# Mutating a minibinder against a PucR family regulator

The binder covered a largely hydrophobic surface on a PucR family transcriptional regulator from Streptosporangiales, where strands and a short stretch of helix met several loops. Aspartates lay along one edge.

Target sequence: ADLARSVRWTMPRTVDCVALAARARDEPSRPGLPPDVLADLDRSDPCLVVPDPDGPGRHGLLDALAADWTVVIGPAVGVGEAALSLRLARDALALARRGVLDDGRSIRAAHHLATLMIFQDEALIQIMGRARLAPLRALRPAQRDRLAETLLAWLQSGNATEVAARLHIHPQTVRYRLRQATELFADQLGTPGDRFELEVVLRARAAGLHAVPD

Starting minibinder, 66 residues: MRLSYEELAERVREALEERLESGEIDPSEAARIVMEGLFRDPRAARLYLLAAEVVAERKLRERRRR

Folding the sequences together gives this model.
Amino acid sequence: ADLARSVRWTMPRTVDCVALAARARDEPSRPGLPPDVLADLDRSDPCLVVPDPDGPGRHGLLDALAADWTVVIGPAVGVGEAALSLRLARDALALARRGVLDDGRSIRAAHHLATLMIFQDEALIQIMGRARLAPLRALRPAQRDRLAETLLAWLQSGNATEVAARLHIHPQTVRYRLRQATELFADQLGTPGDRFELEVVLRARAAGLHAVPD
Amino acid sequence: MRLSYEELAERVREALEERLESGEIDPSEAARIVMEGLFRDPRAARLYLLAAEVVAERKLRERRRR
């Protein structure tokens, strides 16, 4: 027989899974949530499932939560991939607690996928960094930091003027540092695969994942 | 004979509703059950999300009592 029940709920196309951490132990933690938002707020790793995250009122919900919670929003996924959205949100929350990601009002994990990938195997990145950043060991620590910062910014933009603006330094200083970097890293910069690995390890270094001392 | 996703979702809804009516679980616990199903098995995710309607209806019913 035909089950003639009308569907009162439509199947959402996508969901966001949201990882939460309370900002303070004694703050109120129970906002009024729309009935279609699933919540597990009573455990040590609180989370939400937010259907149709681009729908009306969704941004207001997340903004209201951000007052009392660190809010990390996983990528929008098809319903069958909800666990992936939650895992990526929780990975990003863990990195934010370590200071790897900037925790302004909320974090969208989809905006940090490369960083999440890099931090999947930190020991691997540290070994890669030992090899790729070996040329920096000849420099004093302050010189290493300045050169690494400038080289990373240049690898990301390819534009010395943009690097100068981003780092708040004079363009001539950028040019001087890039000349030095070209001398130290010439072999790696001339090889596309090596250049990619160099950028990976420089990103990790900027986020606080330094190579283990020799 | 296999049941359709809609028929399976209805069975899950009925089971949740029975447990809610008996007081075995509250709406927060029902939401957790739905979320666990959603996360555990991609093939069943549609079924559990359709069943979540029961949780929404119970939350609205409880709000009206206030």

The binder's second helix laid Met35 and Phe39 against the target's strands, while its third ran along the loops bearing target Trp9, Met11, Pro35 and Val79. Nothing was measured in a laboratory: every structure and outcome was computed. Each variant was made from the baseline, meaning the best design so far.

## Variant 1: E36R, F39Y, E57P

Binder Phe39 sat among target Cys17, Val49, Ala82, Ala83 and Leu86. Binder Glu36 grazed target Arg43, and Glu57 had no steady partner. Predicted binding fell sharply, and the binder could not be placed reliably. A hydroxyl in a nonpolar pocket or a proline in the third helix might have been responsible.

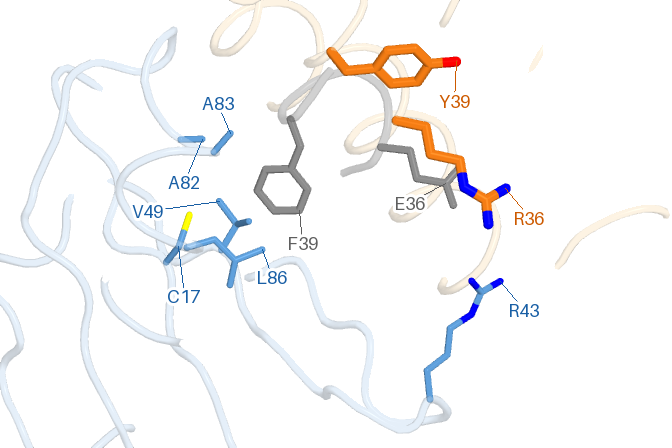
F39Y and E36R laid onto the earlier pose, with old side chains gray, new ones orange, and target residues, including Arg43, Val49 and Leu86, blue. Dashes in these pictures mark polar contacts in a single prediction; the text counts only contacts that most of the models share.

## Variant 2: E53P

Glu53, in the binder's third helix, rested against target Trp9. The modeled complex suggested essentially unchanged binding, and the baseline stayed. Proline kept that contact, so the acidic group seemed dispensable.

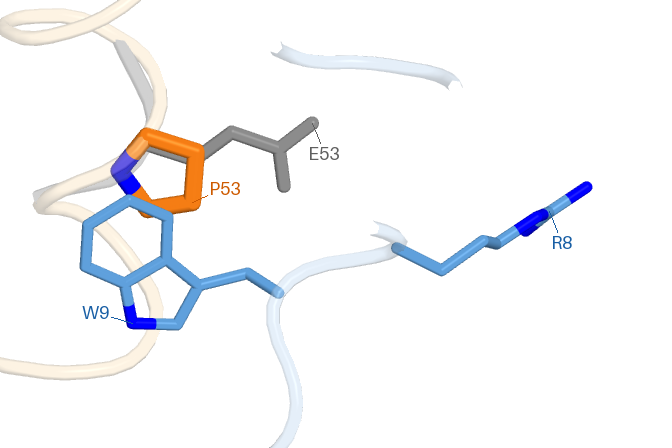
E53P beside target Arg8 and Trp9.

## Variant 3: D41N

Asp41, in the loop between the binder's second and third helices, had no steady target contact. The mutation was predicted to tighten binding, and became the baseline. Asn41 had no steady partner either, but binder Glu57 now reached target Trp9, and binder Lys59 met target Pro35. Removing the charge may have subtly adjusted the third helix.

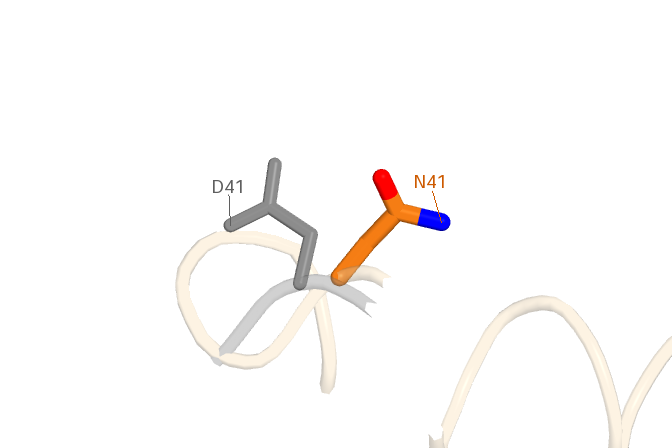
D41N, with no target residue close enough to draw.

## Variant 4: A52M

Ala52, in the binder's third helix, touched target Leu38. Relative to the baseline, methionine greatly lowered predicted affinity. It reached target Trp9, Asp36, Leu38 and Pro51, but the binder shifted and its Glu57 left Trp9. The longer side chain apparently did not fit this arrangement.

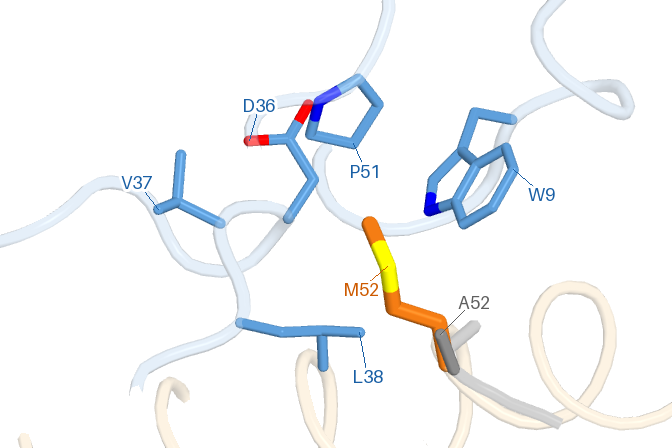
A52M among target Trp9, Asp36, Leu38 and Pro51.

## Variant 5: F39L, P42E, E53P

Binder Phe39 filled the pocket around target Val49, while Pro42 and Glu53 touched target Gly80 and Trp9, respectively. With these mutations, recognition was expected to deteriorate severely. No dependable pose emerged. Since E53P had been tolerated earlier, suspicion fell on the other two, without separating them.

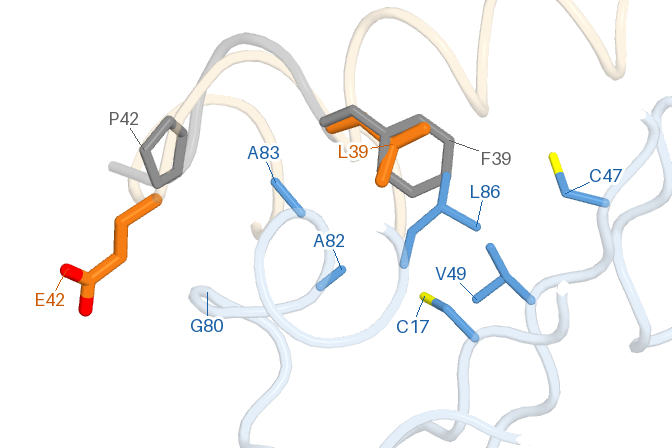
F39L and P42E with target Val49, Gly80 and Leu86.

## Variant 6: A31F, E36W, K59I

Binder Ala31 brushed target Leu38 and Ala39, and Glu36 brushed target Arg43. Binder Lys59 lay against target Pro35 and hydrogen-bonded to the Val37 backbone. The variant was predicted to be a far poorer binder, and its placement was uncertain. Isoleucine could not supply that hydrogen bond, and the aromatic rings may have crowded the second helix's face.

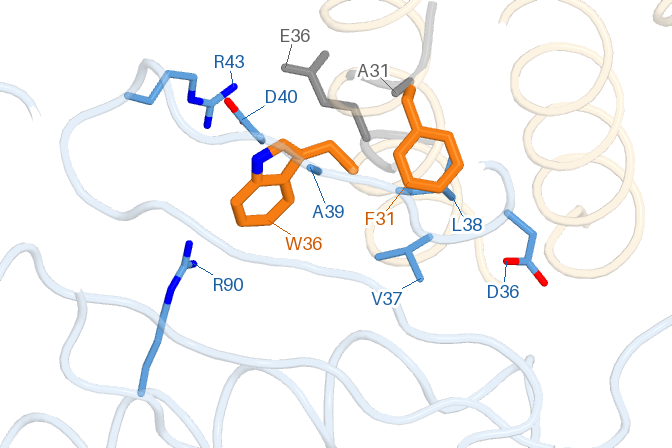
E36W and A31F laid onto the earlier pose, near target Leu38, Ala39 and Arg43.

## Variant 7: I25A, L49E, A56L

Binder Leu49 touched target Met11, Pro12 and Val79, and Ala56 touched target Trp9 and Pro35. Ile25, in a binder loop, had no steady partner. Computed binding dropped steeply, leaving no credible pose. Charge against a nonpolar patch, or bulk in alanine's small space, could have explained it.

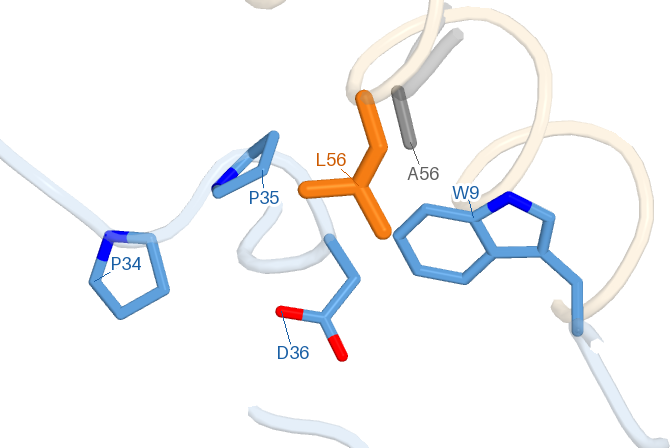
A56L laid onto the earlier pose, near target Trp9 and Pro35.

## Variant 8: R46H, K59R, L60F

Along the binder's third helix, Arg46 touched target Met11, Lys59 held target Pro35 and Val37, and Leu60 met target Trp9 and Pro35. The model pointed to looser binding. His46 kept its partner, and Arg59 hydrogen-bonded to the target backbone at Leu33, Pro34, Pro35 and Val37. However, Phe60 only skimmed Pro35, binder Arg63 lost its bond to Leu33, and binder Glu57 left Trp9. The new bonds apparently did not repay these losses.

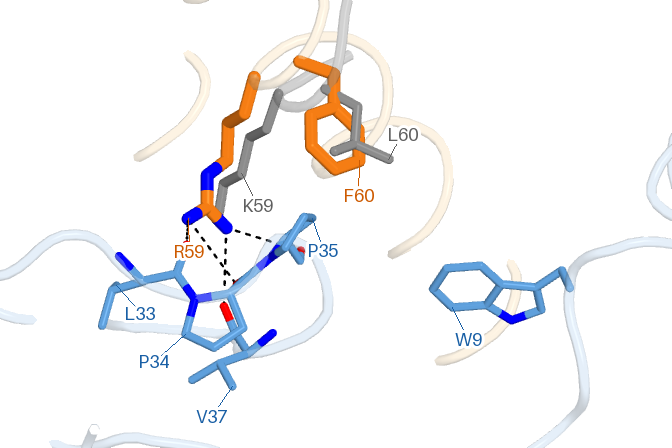
K59R and L60F beside target Trp9, Leu33, Pro35 and Val37.

## Variant 9: F39G, E53D, R63Y

Binder Phe39 occupied its pocket, Glu53 touched target Trp9, and Arg63 bonded to the backbone of target Leu33. The mutations left the binder, by prediction, binding much less tightly, with no trustworthy pose. Glycine would have emptied the pocket and could have destabilized the helix, although its effect was not isolated.

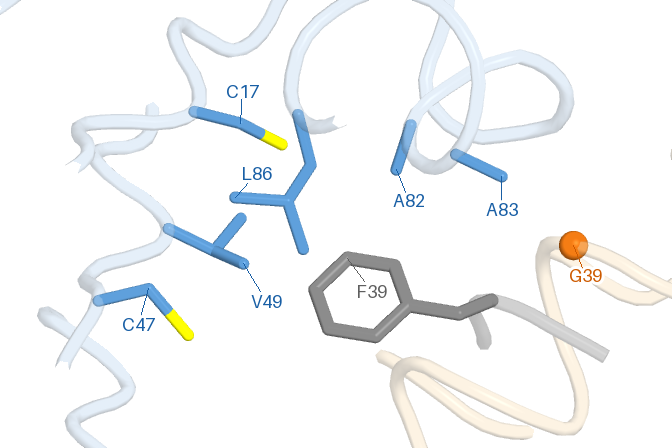
F39G with target Cys17, Cys47, Val49 and Leu86.

## Variant 10: P42E

Pro42 began the binder's third helix, against target Gly80. Glutamate lowered modeled affinity from the baseline. The Gly80 contact survived, and binder Arg32 gained a salt bridge to target Asp40, but binder Glu57 lost target Trp9. The local contacts did not explain the decline.

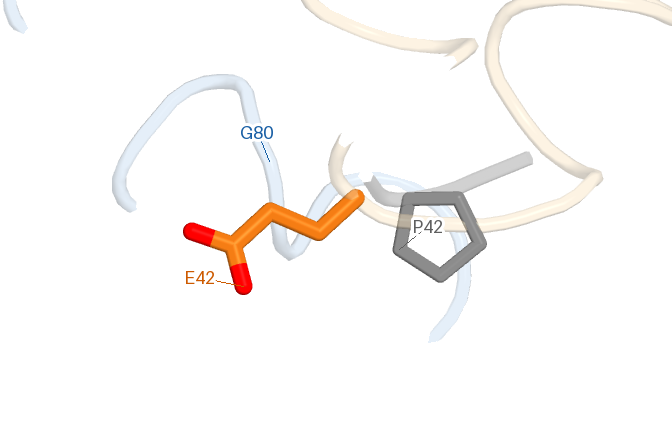
P42E beside target Gly80.

## Variant 11: P42E, A52M, L60H

Binder Pro42 touched target Gly80, Ala52 touched target Leu38, and Leu60 touched target Trp9 and Pro35. With all three replaced, recognition was expected to improve, and this became the baseline. Met52 lay against target Trp9, Pro12 and Leu38, while Glu42 kept Gly80 and His60 kept Pro35. Binder Ala45, Val55 and Arg63 gained packing, though binder Leu38, Phe39 and Arg46 lost some.

P42E and A52M had each been unfavorable alone. The combination perhaps seated the third helix so that methionine fitted, but L60H was never tested separately.

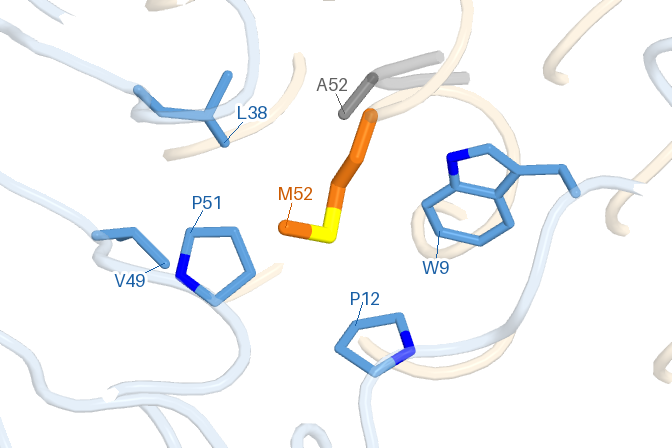
A52M among target Trp9, Pro12 and Leu38.

## Variant 12: F39L

Binder Phe39 now contacted target Cys17, Cys47, Val49, Ala82 and Leu86. Leucine was predicted to make a poorer binder. It reached neither cysteine, and binder Val34 and Met35 lost target Leu38 and Val49, respectively. The pocket seemed to need the ring's reach as well as its hydrophobicity.

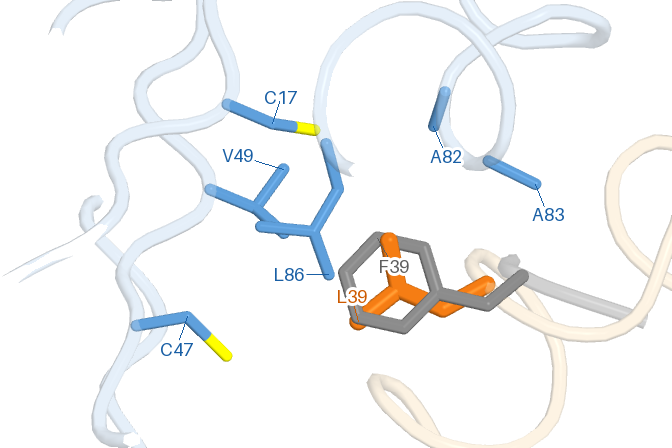
F39L among target Cys17, Cys47, Val49, Ala82 and Leu86.

## Variant 13: E10K

Glu10, in the binder's first helix, had no steady target contact in this baseline. Predicted binding went down markedly. Lys10 had none either, yet the pose moved: binder Arg32 gained salt bridges to target Asp40 and Asp42, while binder Val55 and Ala56 lost target Leu38 and Asp36. The charge reversal may have disturbed interactions within the binder.

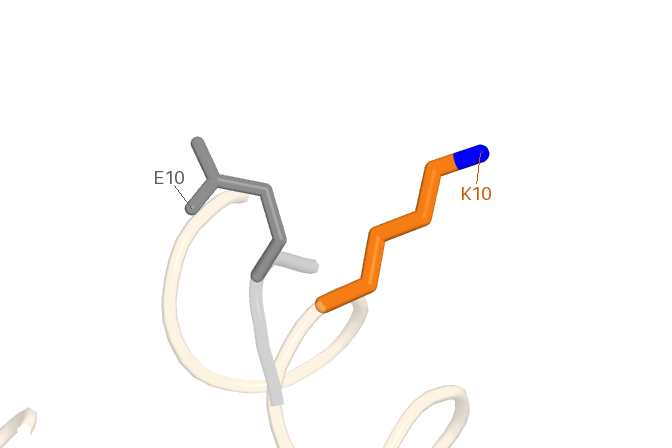
E10K, with the old binder laid onto the new pose and no target residue close enough to draw.

## Variant 14: R32K, L49A, E53P

Binder Arg32 leaned on target Asp40, Leu49 on target Met11, Pro12 and Val79, and Glu53 on target Trp9. The modeled complex suggested tighter binding, and all three mutations were carried forward. Lys32 added a salt bridge to target Asp42, Ala49 kept Met11 and Val79, and Pro53 spanned target Trp9, Thr10 and Met11. Binder Ala56 and Glu57 regained Trp9, and Lys59 regained the backbone of target Val37. Smaller side chains may have let the helix settle against the loop, though no single mutation could be credited.

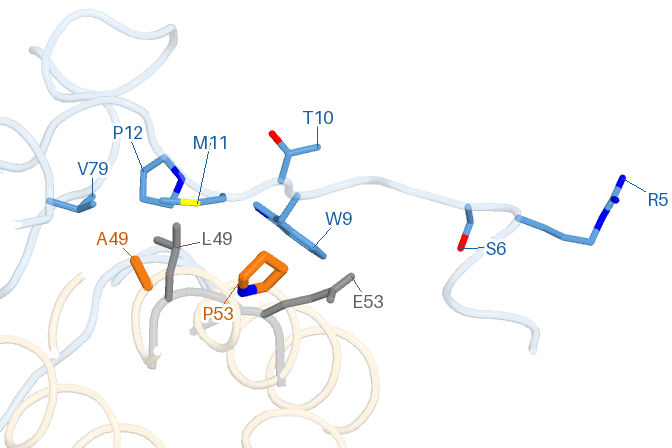
L49A and E53P beside target Trp9, Thr10, Met11 and Val79.

## Variant 15: E42Q, L50Q, M52L

Binder Glu42 touched target Gly80, Leu50 touched target Met11, and Met52 touched target Pro12, Leu38 and Pro51. Computed affinity stayed near baseline, and the mutations were not kept. Those contacts all persisted, with Leu52 adding target Asp36, suggesting that similarly sized side chains could serve.

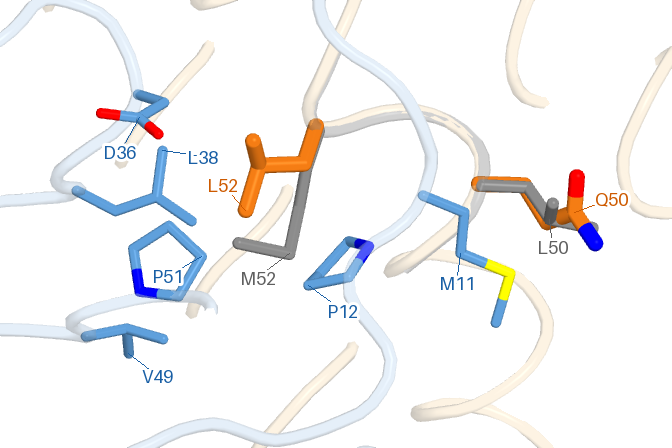
M52L and L50Q with target Met11, Pro12, Leu38 and Pro51.

## What the predictions favored

Variant 14 was best overall, with far better predicted binding than the start. It carried R32K, D41N, P42E, L49A, A52M, E53P and L60H.

Final sequence: MRLSYEELAERVREALEERLESGEIDPSEAAKIVMEGLFRNERAARLYALAMPVVAERKHRERRRR

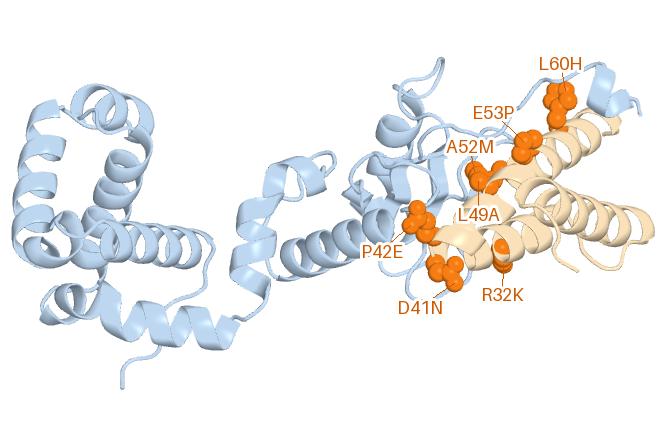
The final complex, with the target pale blue, the binder pale orange and side chains differing from the start as orange spheres.

The predictions favored a hydrophobic center on the binder's second helix: Phe39 in the pocket around target Val49, and Met35, never varied, across the strands. Beside them, binder Lys32 paired with the acidic edge, and neutral Asn41 was preferred to aspartate in the loop.

On the third helix, they favored compact Ala49, Pro53 and Ala56 against the target's Trp9 loop, with Lys59 and Arg63 donating hydrogen bonds to target backbone. Methionine or leucine suited binder position 52 in designs also changed at 42 and 60.

They argued against replacing binder Phe39, reversing the charge at Glu10, or making A52M or P42E alone. Charge at binder position 49 and bulk at 31 or 56 also looked risky, though these were tested only in combinations.